# Mutating a nanobody against a Nif11 domain-containing protein

We begin with a nanobody of 119 residues, modelled against a Nif11 domain-containing protein from Nostoc.

The target sequence: MDSKTLQQLQDEIQQKLLESVQNAGLDSVLEKYGVLDDKTLKVQWQCNLDPNEIKSGDAADEQGIVLMQRSWCVPCPSNGNPLGCNC

The starting nanobody: QVQLVESGGGLVQAGGSLRLSCAASGSDYRYLIMGWYRQAPGKQRELVAAINFYGRIEYADSVKGRFTISRDNAKNTVYLQMNSLKPGDTAVYYCNLEAEKGLYEYEYWGQGTQVTVSS

Structure prediction before any mutation:
Amino acid sequence: MDSKTLQQLQDEIQQKLLESVQNAGLDSVLEKYGVLDDKTLKVQWQCNLDPNEIKSGDAADEQGIVLMQRSWCVPCPSNGNPLGCNC
Amino acid sequence: QVQLVESGGGLVQAGGSLRLSCAASGSDYRYLIMGWYRQAPGKQRELVAAINFYGRIEYADSVKGRFTISRDNAKNTVYLQMNSLKPGDTAVYYCNLEAEKGLYEYEYWGQGTQVTVSS
Repeated sequence: MDSKTLQQLQDEIQQKLLESVQNAGLDSVLEKYGVLDDKTLKVQWQCNLDPNEIKSGDAADEQGIVLMQRSWCVPCPSNGNPLGCNC
Repeated sequence: QVQLVESGGGLVQAGGSLRLSCAASGSDYRYLIMGWYRQAPGKQRELVAAINFYGRIEYADSVKGRFTISRDNAKNTVYLQMNSLKPGDTAVYYCNLEAEKGLYEYEYWGQGTQVTVSS
């Protein structure tokens, strides 16, 4: 996979995951349990593109690819925003 | 680099209305969170309202029902409609942006705009 195509794949997957995290309403869950004002939820993910099962024996010359490693904090630890921020 | 243009502050009588706007200049950025904070003399800066790229909104309790945040993603602009203003709303209002370009995220603050509500 060339670097341009890989970057496009990274961008699209990141966009989908950030959308899911930001729309999940994690601040509302923290508020429901009374922890929004004194705790920070840190959501971390790493996305890998690994050789598939069909190629398990033939993948000796192909390594898994780390697409991204990302963290999102709710609330934001630097400004207190309940919608969160990158952390 | 992102530049912020804040506008809409000023002097208004109690019960009046103002609309703040904050336009971000960078077209290659995605603005994940846009919001408004305020700081009155001798007080800590506080969140007023925030809106994320997907339309999820948070308000401070003190402004719920009176203030409305919105954004125009095509213009990268966030708005704060402030109705039923009270003297206690007097503060410097700051635009705040959480922006993304590629895999990197950046935070930007406006210079602030004065809102003064006279009794």

Numbering runs sequentially along each chain, without an antibody scheme. All the structures and binding changes we discuss come from computer prediction, and none from measurement.

The nanobody's CDR1 and CDR2 loops lie along a helical stretch of the target, with Y54 against target E19, Q22 and N23, and R56 reaching target D27 and S28. Binder I33, L47, A50 and E58 gather around the target's P82 and L83 loop. In CDR3, E100 and E105 form salt bridges with target R70, while E107 joins framework Y37 in hydrogen bonding to target N79. This design is our first running best.

## E107G

In the E107G variant, predicted recognition of the target is about equal to that of the running best. Glycine gives up the hydrogen bond from this CDR3 glutamate to target N79, and binder E98 loses its contacts with target C85 and N86. The bond to N79 appears dispensable here, perhaps because binder Y37 also engages that residue. We keep the starting design.

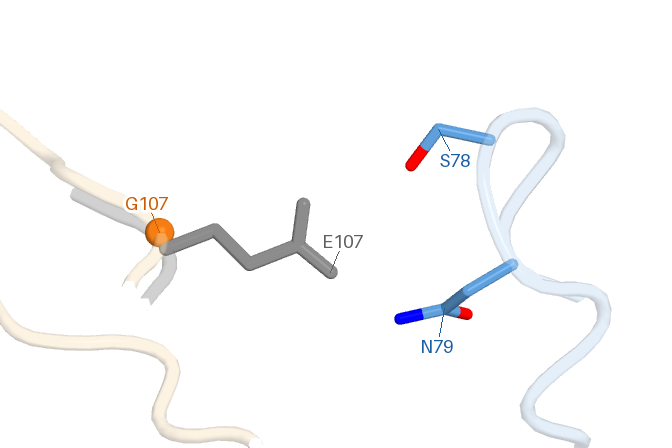
E107G near target S78 and N79, with the old side chain gray, the new one orange and target residues blue. Each close-up shows one of several predicted models, with close polar atoms joined by dashes; a bond that most other predictions lack is treated as absent in the text.

## L32P and F53S

Together, L32P and F53S are predicted to be favorable for binding. In CDR1, the leucine rested on target W72; the proline lies against target L18, and its backbone hydrogen bonds to target Q22. In CDR2, the phenylalanine had no consistent partner, and the serine only grazes Q22. Binder L103 also gains contact with target M68.

Proline restricts the backbone and may hold CDR1 in a shape that suits the helix, though we cannot separate the two mutations. This variant becomes the running best.

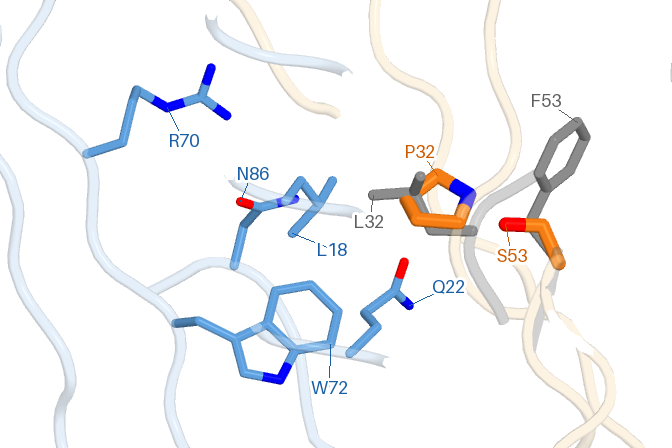
L32P and F53S with target L18, Q22, R70, W72 and N86.

## R56L

One would expect the R56L variant to bind the target far more weakly than the running best. The CDR2 arginine forms a salt bridge with target D27 and a hydrogen bond with target S28. Leucine can make neither, which plausibly explains the loss, although the variant yields no reliable pose to inspect. Arginine stays.

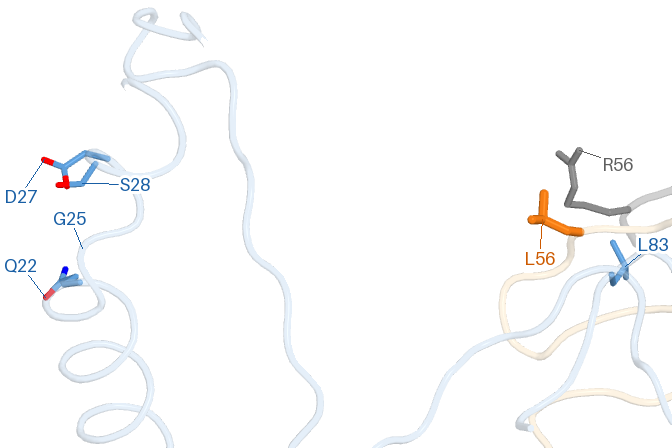
R56L with target Q22, G25, D27, S28 and L83.

## P32L and S53P

With P32L and S53P, predicted recognition is poorer than in the running best. The restored leucine finds no stable partner, so the contact with target L18 and the backbone bond to target Q22 disappear. Proline at 53 just brushes Q22, as serine did, and binder L103 leaves target M68. This fits a useful role for P32, but the new proline could also be distorting CDR2. We keep neither mutation.

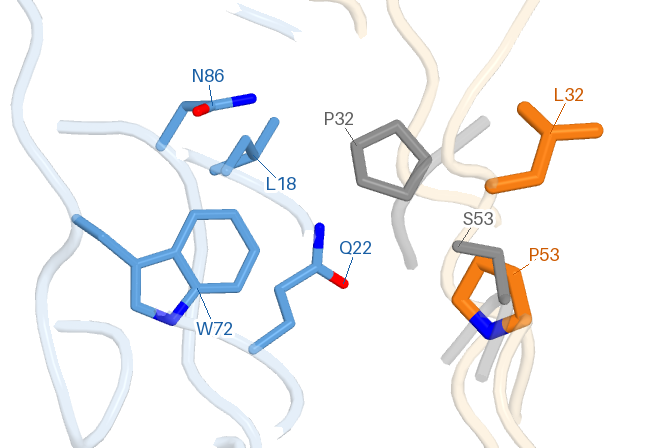
P32L and S53P with target L18, Q22, W72 and N86.

## R56Y and E105H

The combination of R56Y and E105H is predicted to be roughly neutral for binding. Tyrosine leaves the arginine's partners, target D27 and S28, to lie against target Q15 and E19 and hydrogen bond to E19. In CDR3, histidine keeps the glutamate's contact with target N86 but loses its salt bridge to target R70.

Notice that the pose shifts: binder P32 leaves target L18 and Q22, and binder N52 bonds to target Q15. The new contacts may offset the lost ones. The running best is unchanged.

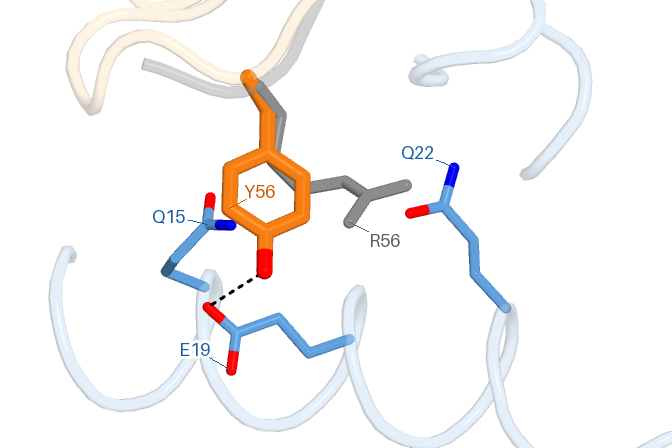
R56Y with target Q15, E19 and Q22, the old binder laid onto the new pose.

## A50F

The A50F variant is expected to bind much more weakly than the running best. This CDR2 alanine sits directly against target L83, and with phenylalanine no trustworthy pose emerges. A larger hydrophobic group helps only where there is room, and the likely reading is that a methyl group already fills this space. Alanine stays.

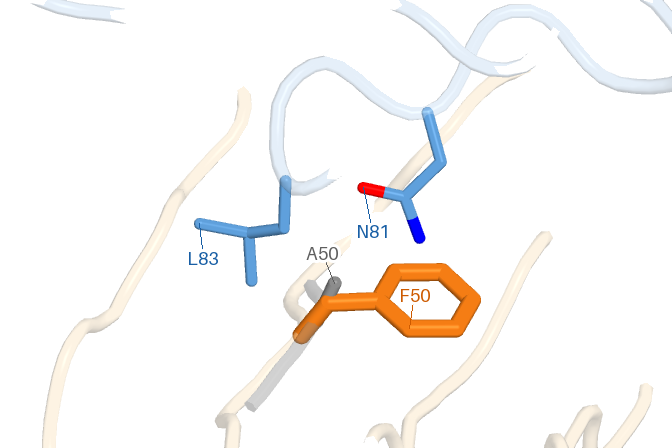
A50F with target N81 and L83.

## R56V

For R56V, predicted recognition is far poorer than in the running best. Valine is short, branched and uncharged, so it cannot reproduce the arginine's bonds to target D27 and S28, and the complex has no dependable pose. As with leucine, a hydrocarbon side chain seems a poor match for these polar partners. We set it aside.

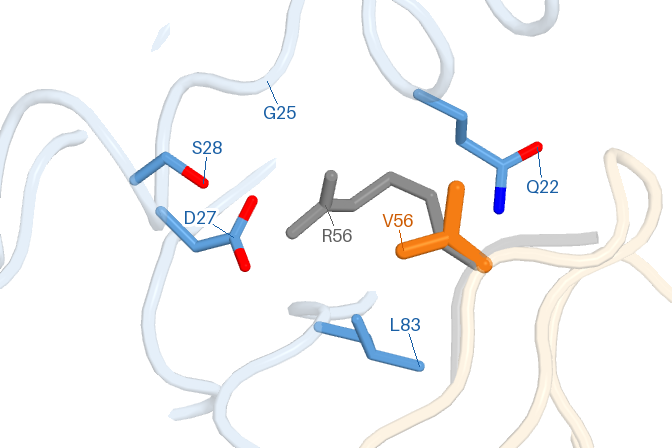
R56V with target Q22, G25, D27, S28 and L83, the variant laid onto the earlier design's pose.

## N52H

N52H is predicted to be unfavorable for binding. In the running best, this CDR2 asparagine lightly touches target Q22 and L83. Histidine presses against target L18 and Q22, and binder R56 gains hydrogen bonds to Q22, but binder P32 loses its backbone bond there. The ring may win its contacts by displacing a better arrangement around Q22. We keep asparagine.

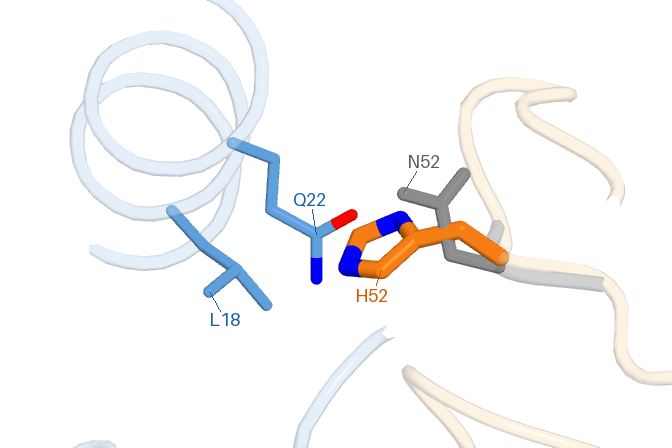
N52H with target L18 and Q22, the old binder laid onto the new pose.

## N96T

One would expect the N96T variant to bind more weakly than the running best. The asparagine, at the base of CDR3, only skims target N79, and threonine has no lasting target contact. The larger changes lie further along the loop: binder E100 loses its salt bridge to target R70, L103 leaves target M68, and E107 loses its bond to target N79. Residue 96 may therefore help position CDR3, and it remains asparagine.

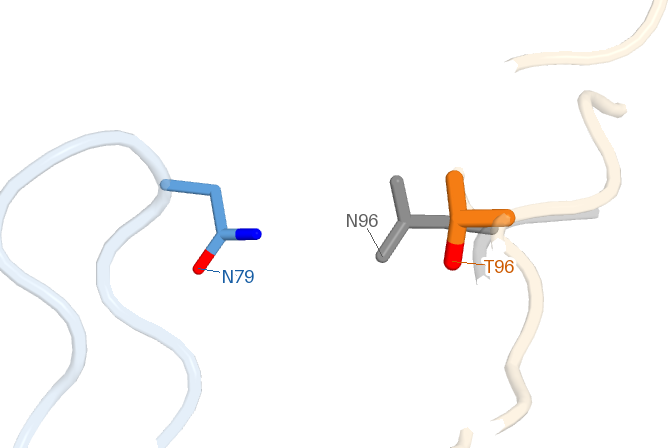
N96T beside target N79.

## P32E and I33V

In the variant with P32E and I33V, predicted recognition is far poorer than in the running best. Before these CDR1 mutations, P32 engages target L18 and Q22, and I33 leans on target L83; afterwards there is no credible pose. Glutamate would put a charge beside a leucine and loosen the backbone, while valine would shorten a hydrophobic contact. Either could be responsible, and both are dropped.

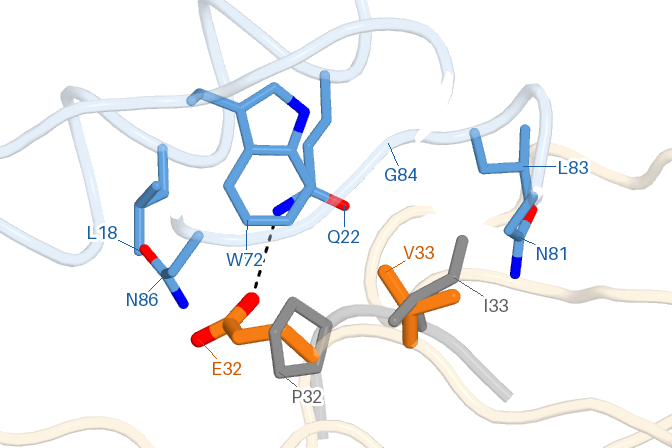
P32E and I33V with target L18, Q22, W72, N81, L83, G84 and N86.

## E98T

E98T is predicted to be strongly unfavorable for binding. This CDR3 glutamate lies against target N86 and hydrogen bonds to both its backbone and its side chain. Threonine gives no reliable pose, and its hydroxyl probably lacks the reach to replace the carboxylate. Glutamate stays.

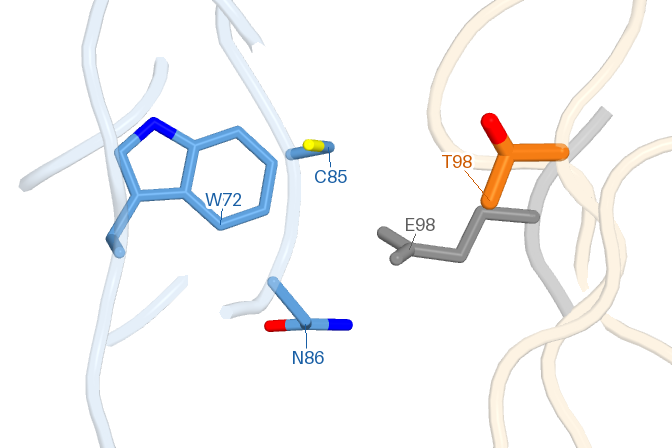
E98T with target W72, C85 and N86.

## Y54R

The Y54R variant should, by prediction, bind about as tightly as the running best. The CDR2 tyrosine covers target E19, Q22 and N23, whereas arginine touches only N23 and forms no salt bridge with E19. Binder N52 gains a bond to target N23, but P32 loses target L18 and Q22, and E100 loses its salt bridge to target R70. The contacts do not clearly explain the tie, though the aromatic ring seems inessential. The running best stands.

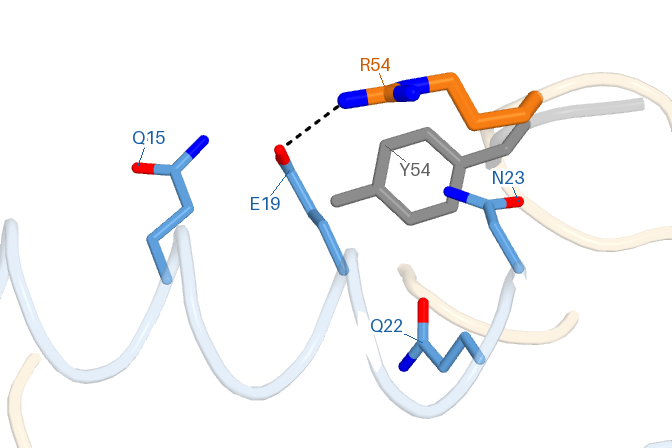
Y54R with target Q15, E19, Q22 and N23.

## R56Y

With R56Y alone, predicted recognition is far poorer than in the running best. The arginine's bonds to target D27 and S28 are gone, and no convincing pose takes their place. Recall that the same tyrosine was tolerated alongside E105H, in a shifted pose. That tolerance apparently depends on the second mutation, for reasons the contacts leave open. We retain arginine.

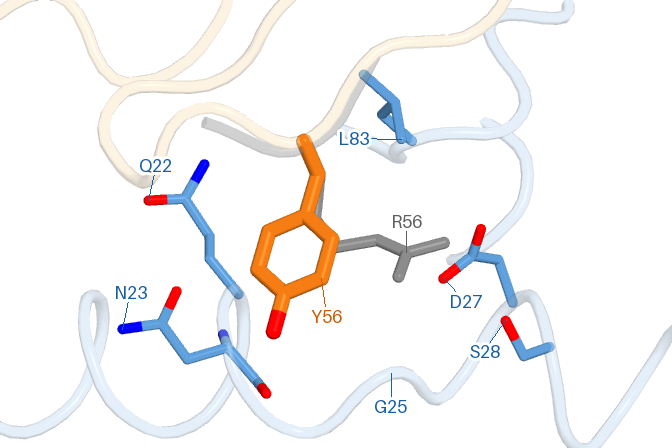
R56Y with target Q22, N23, G25, D27, S28 and L83, the variant laid onto the earlier design's pose.

## S53D and E107N

The pair S53D and E107N is predicted to be unfavorable for binding. Aspartate loses the serine's light touch on target Q22, asparagine loses the glutamate's bond to target N79, and binder P32 no longer bonds to Q22. Since glycine was tolerated at 107, we might suspect the aspartate, but that was in a different background and neither mutation is tested alone. Neither is kept.

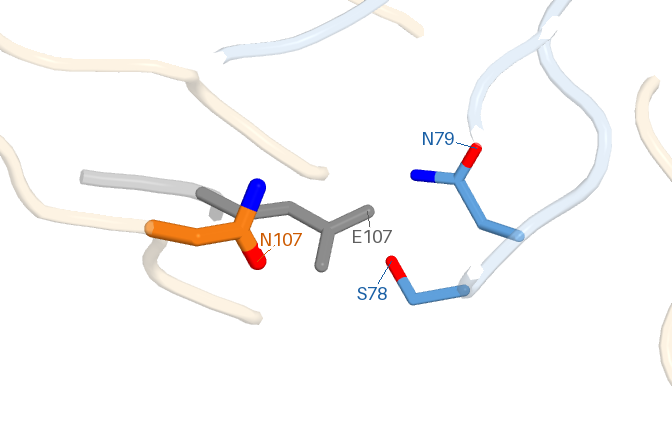
E107N near target S78 and N79.

## E58W

One would expect the E58W variant to bind the target more tightly than the running best. The CDR2 glutamate lies against target P82 and L83, with its negative charge close to that of target D27. Tryptophan keeps the contacts with P82 and L83 and carries no charge. Nearby, binder Y37 gains a bond to the backbone of target N79, and binder L47 meets target N81.

Relief of repulsion and a broad ring against a nonpolar patch probably both contribute. This variant becomes the running best.

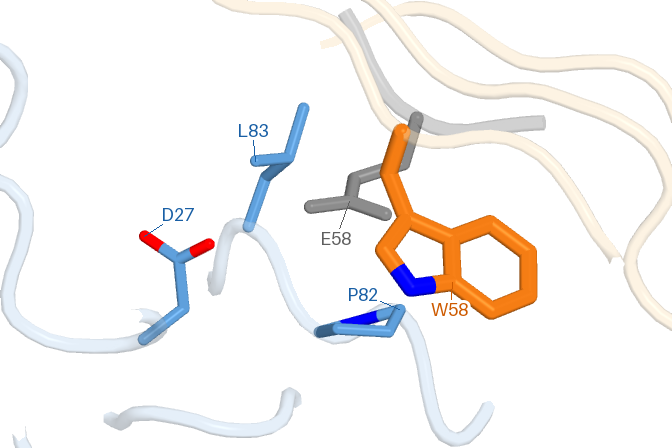
E58W with target D27, P82 and L83.

## Y54V

In the Y54V variant, predicted recognition is improved over the running best. Valine touches the same target residues as tyrosine, E19, Q22 and N23, with much less bulk. Meanwhile, binder S53 gains a hydrogen bond to target Q22, and binder R56 settles against target N23. The smaller side chain may let CDR2 fit the helix more closely. We carry Y54V forward.

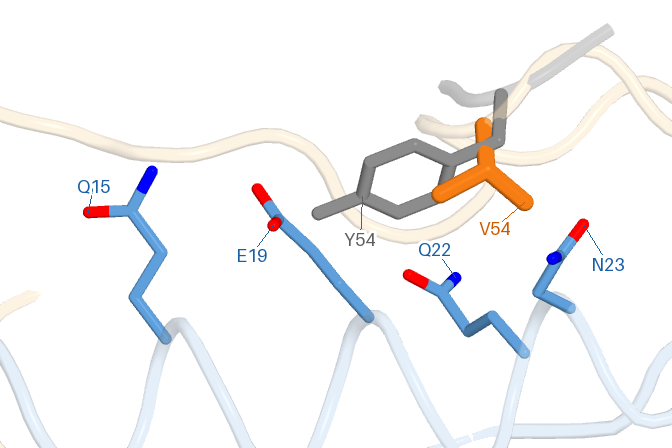
Y54V with target Q15, E19, Q22 and N23.

## The final design

The overall best carries L32P, F53S, Y54V and E58W. It has a confidently modelled interface and is predicted to bind far better than the starting design.

Its sequence: QVQLVESGGGLVQAGGSLRLSCAASGSDYRYPIMGWYRQAPGKQRELVAAINSVGRIWYADSVKGRFTISRDNAKNTVYLQMNSLKPGDTAVYYCNLEAEKGLYEYEYWGQGTQVTVSS

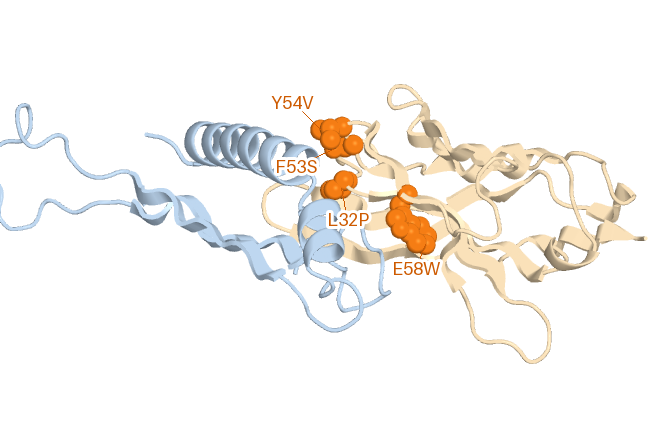
The whole final complex, with the target pale blue, the binder pale orange and side chains that differ from the start as orange spheres.

## What this target wants

Along the target's helical face, the predictions favor compact side chains around Q22: binder P32 with S53, introduced together, plus N52 and V54. They also favor arginine at binder 56, whose length and positive charge suit target D27 and S28.

At the target's P82 and L83 loop, they favor a hydrophobic surface, with a small alanine at binder 50 and a large tryptophan at 58, alongside I33 and L47. In CDR3, they favor glutamate at 98 for target N86 and asparagine at 96, near target N79. Binder E100 and E105 pair with target R70 and L103 lies against target M68, though none of these is mutated alone.

The predictions argue against bulk at binder 50 or 52, threonine at 96 or 98, an acidic residue at 58 beside target D27, and replacing R56 on its own with leucine, valine or tyrosine.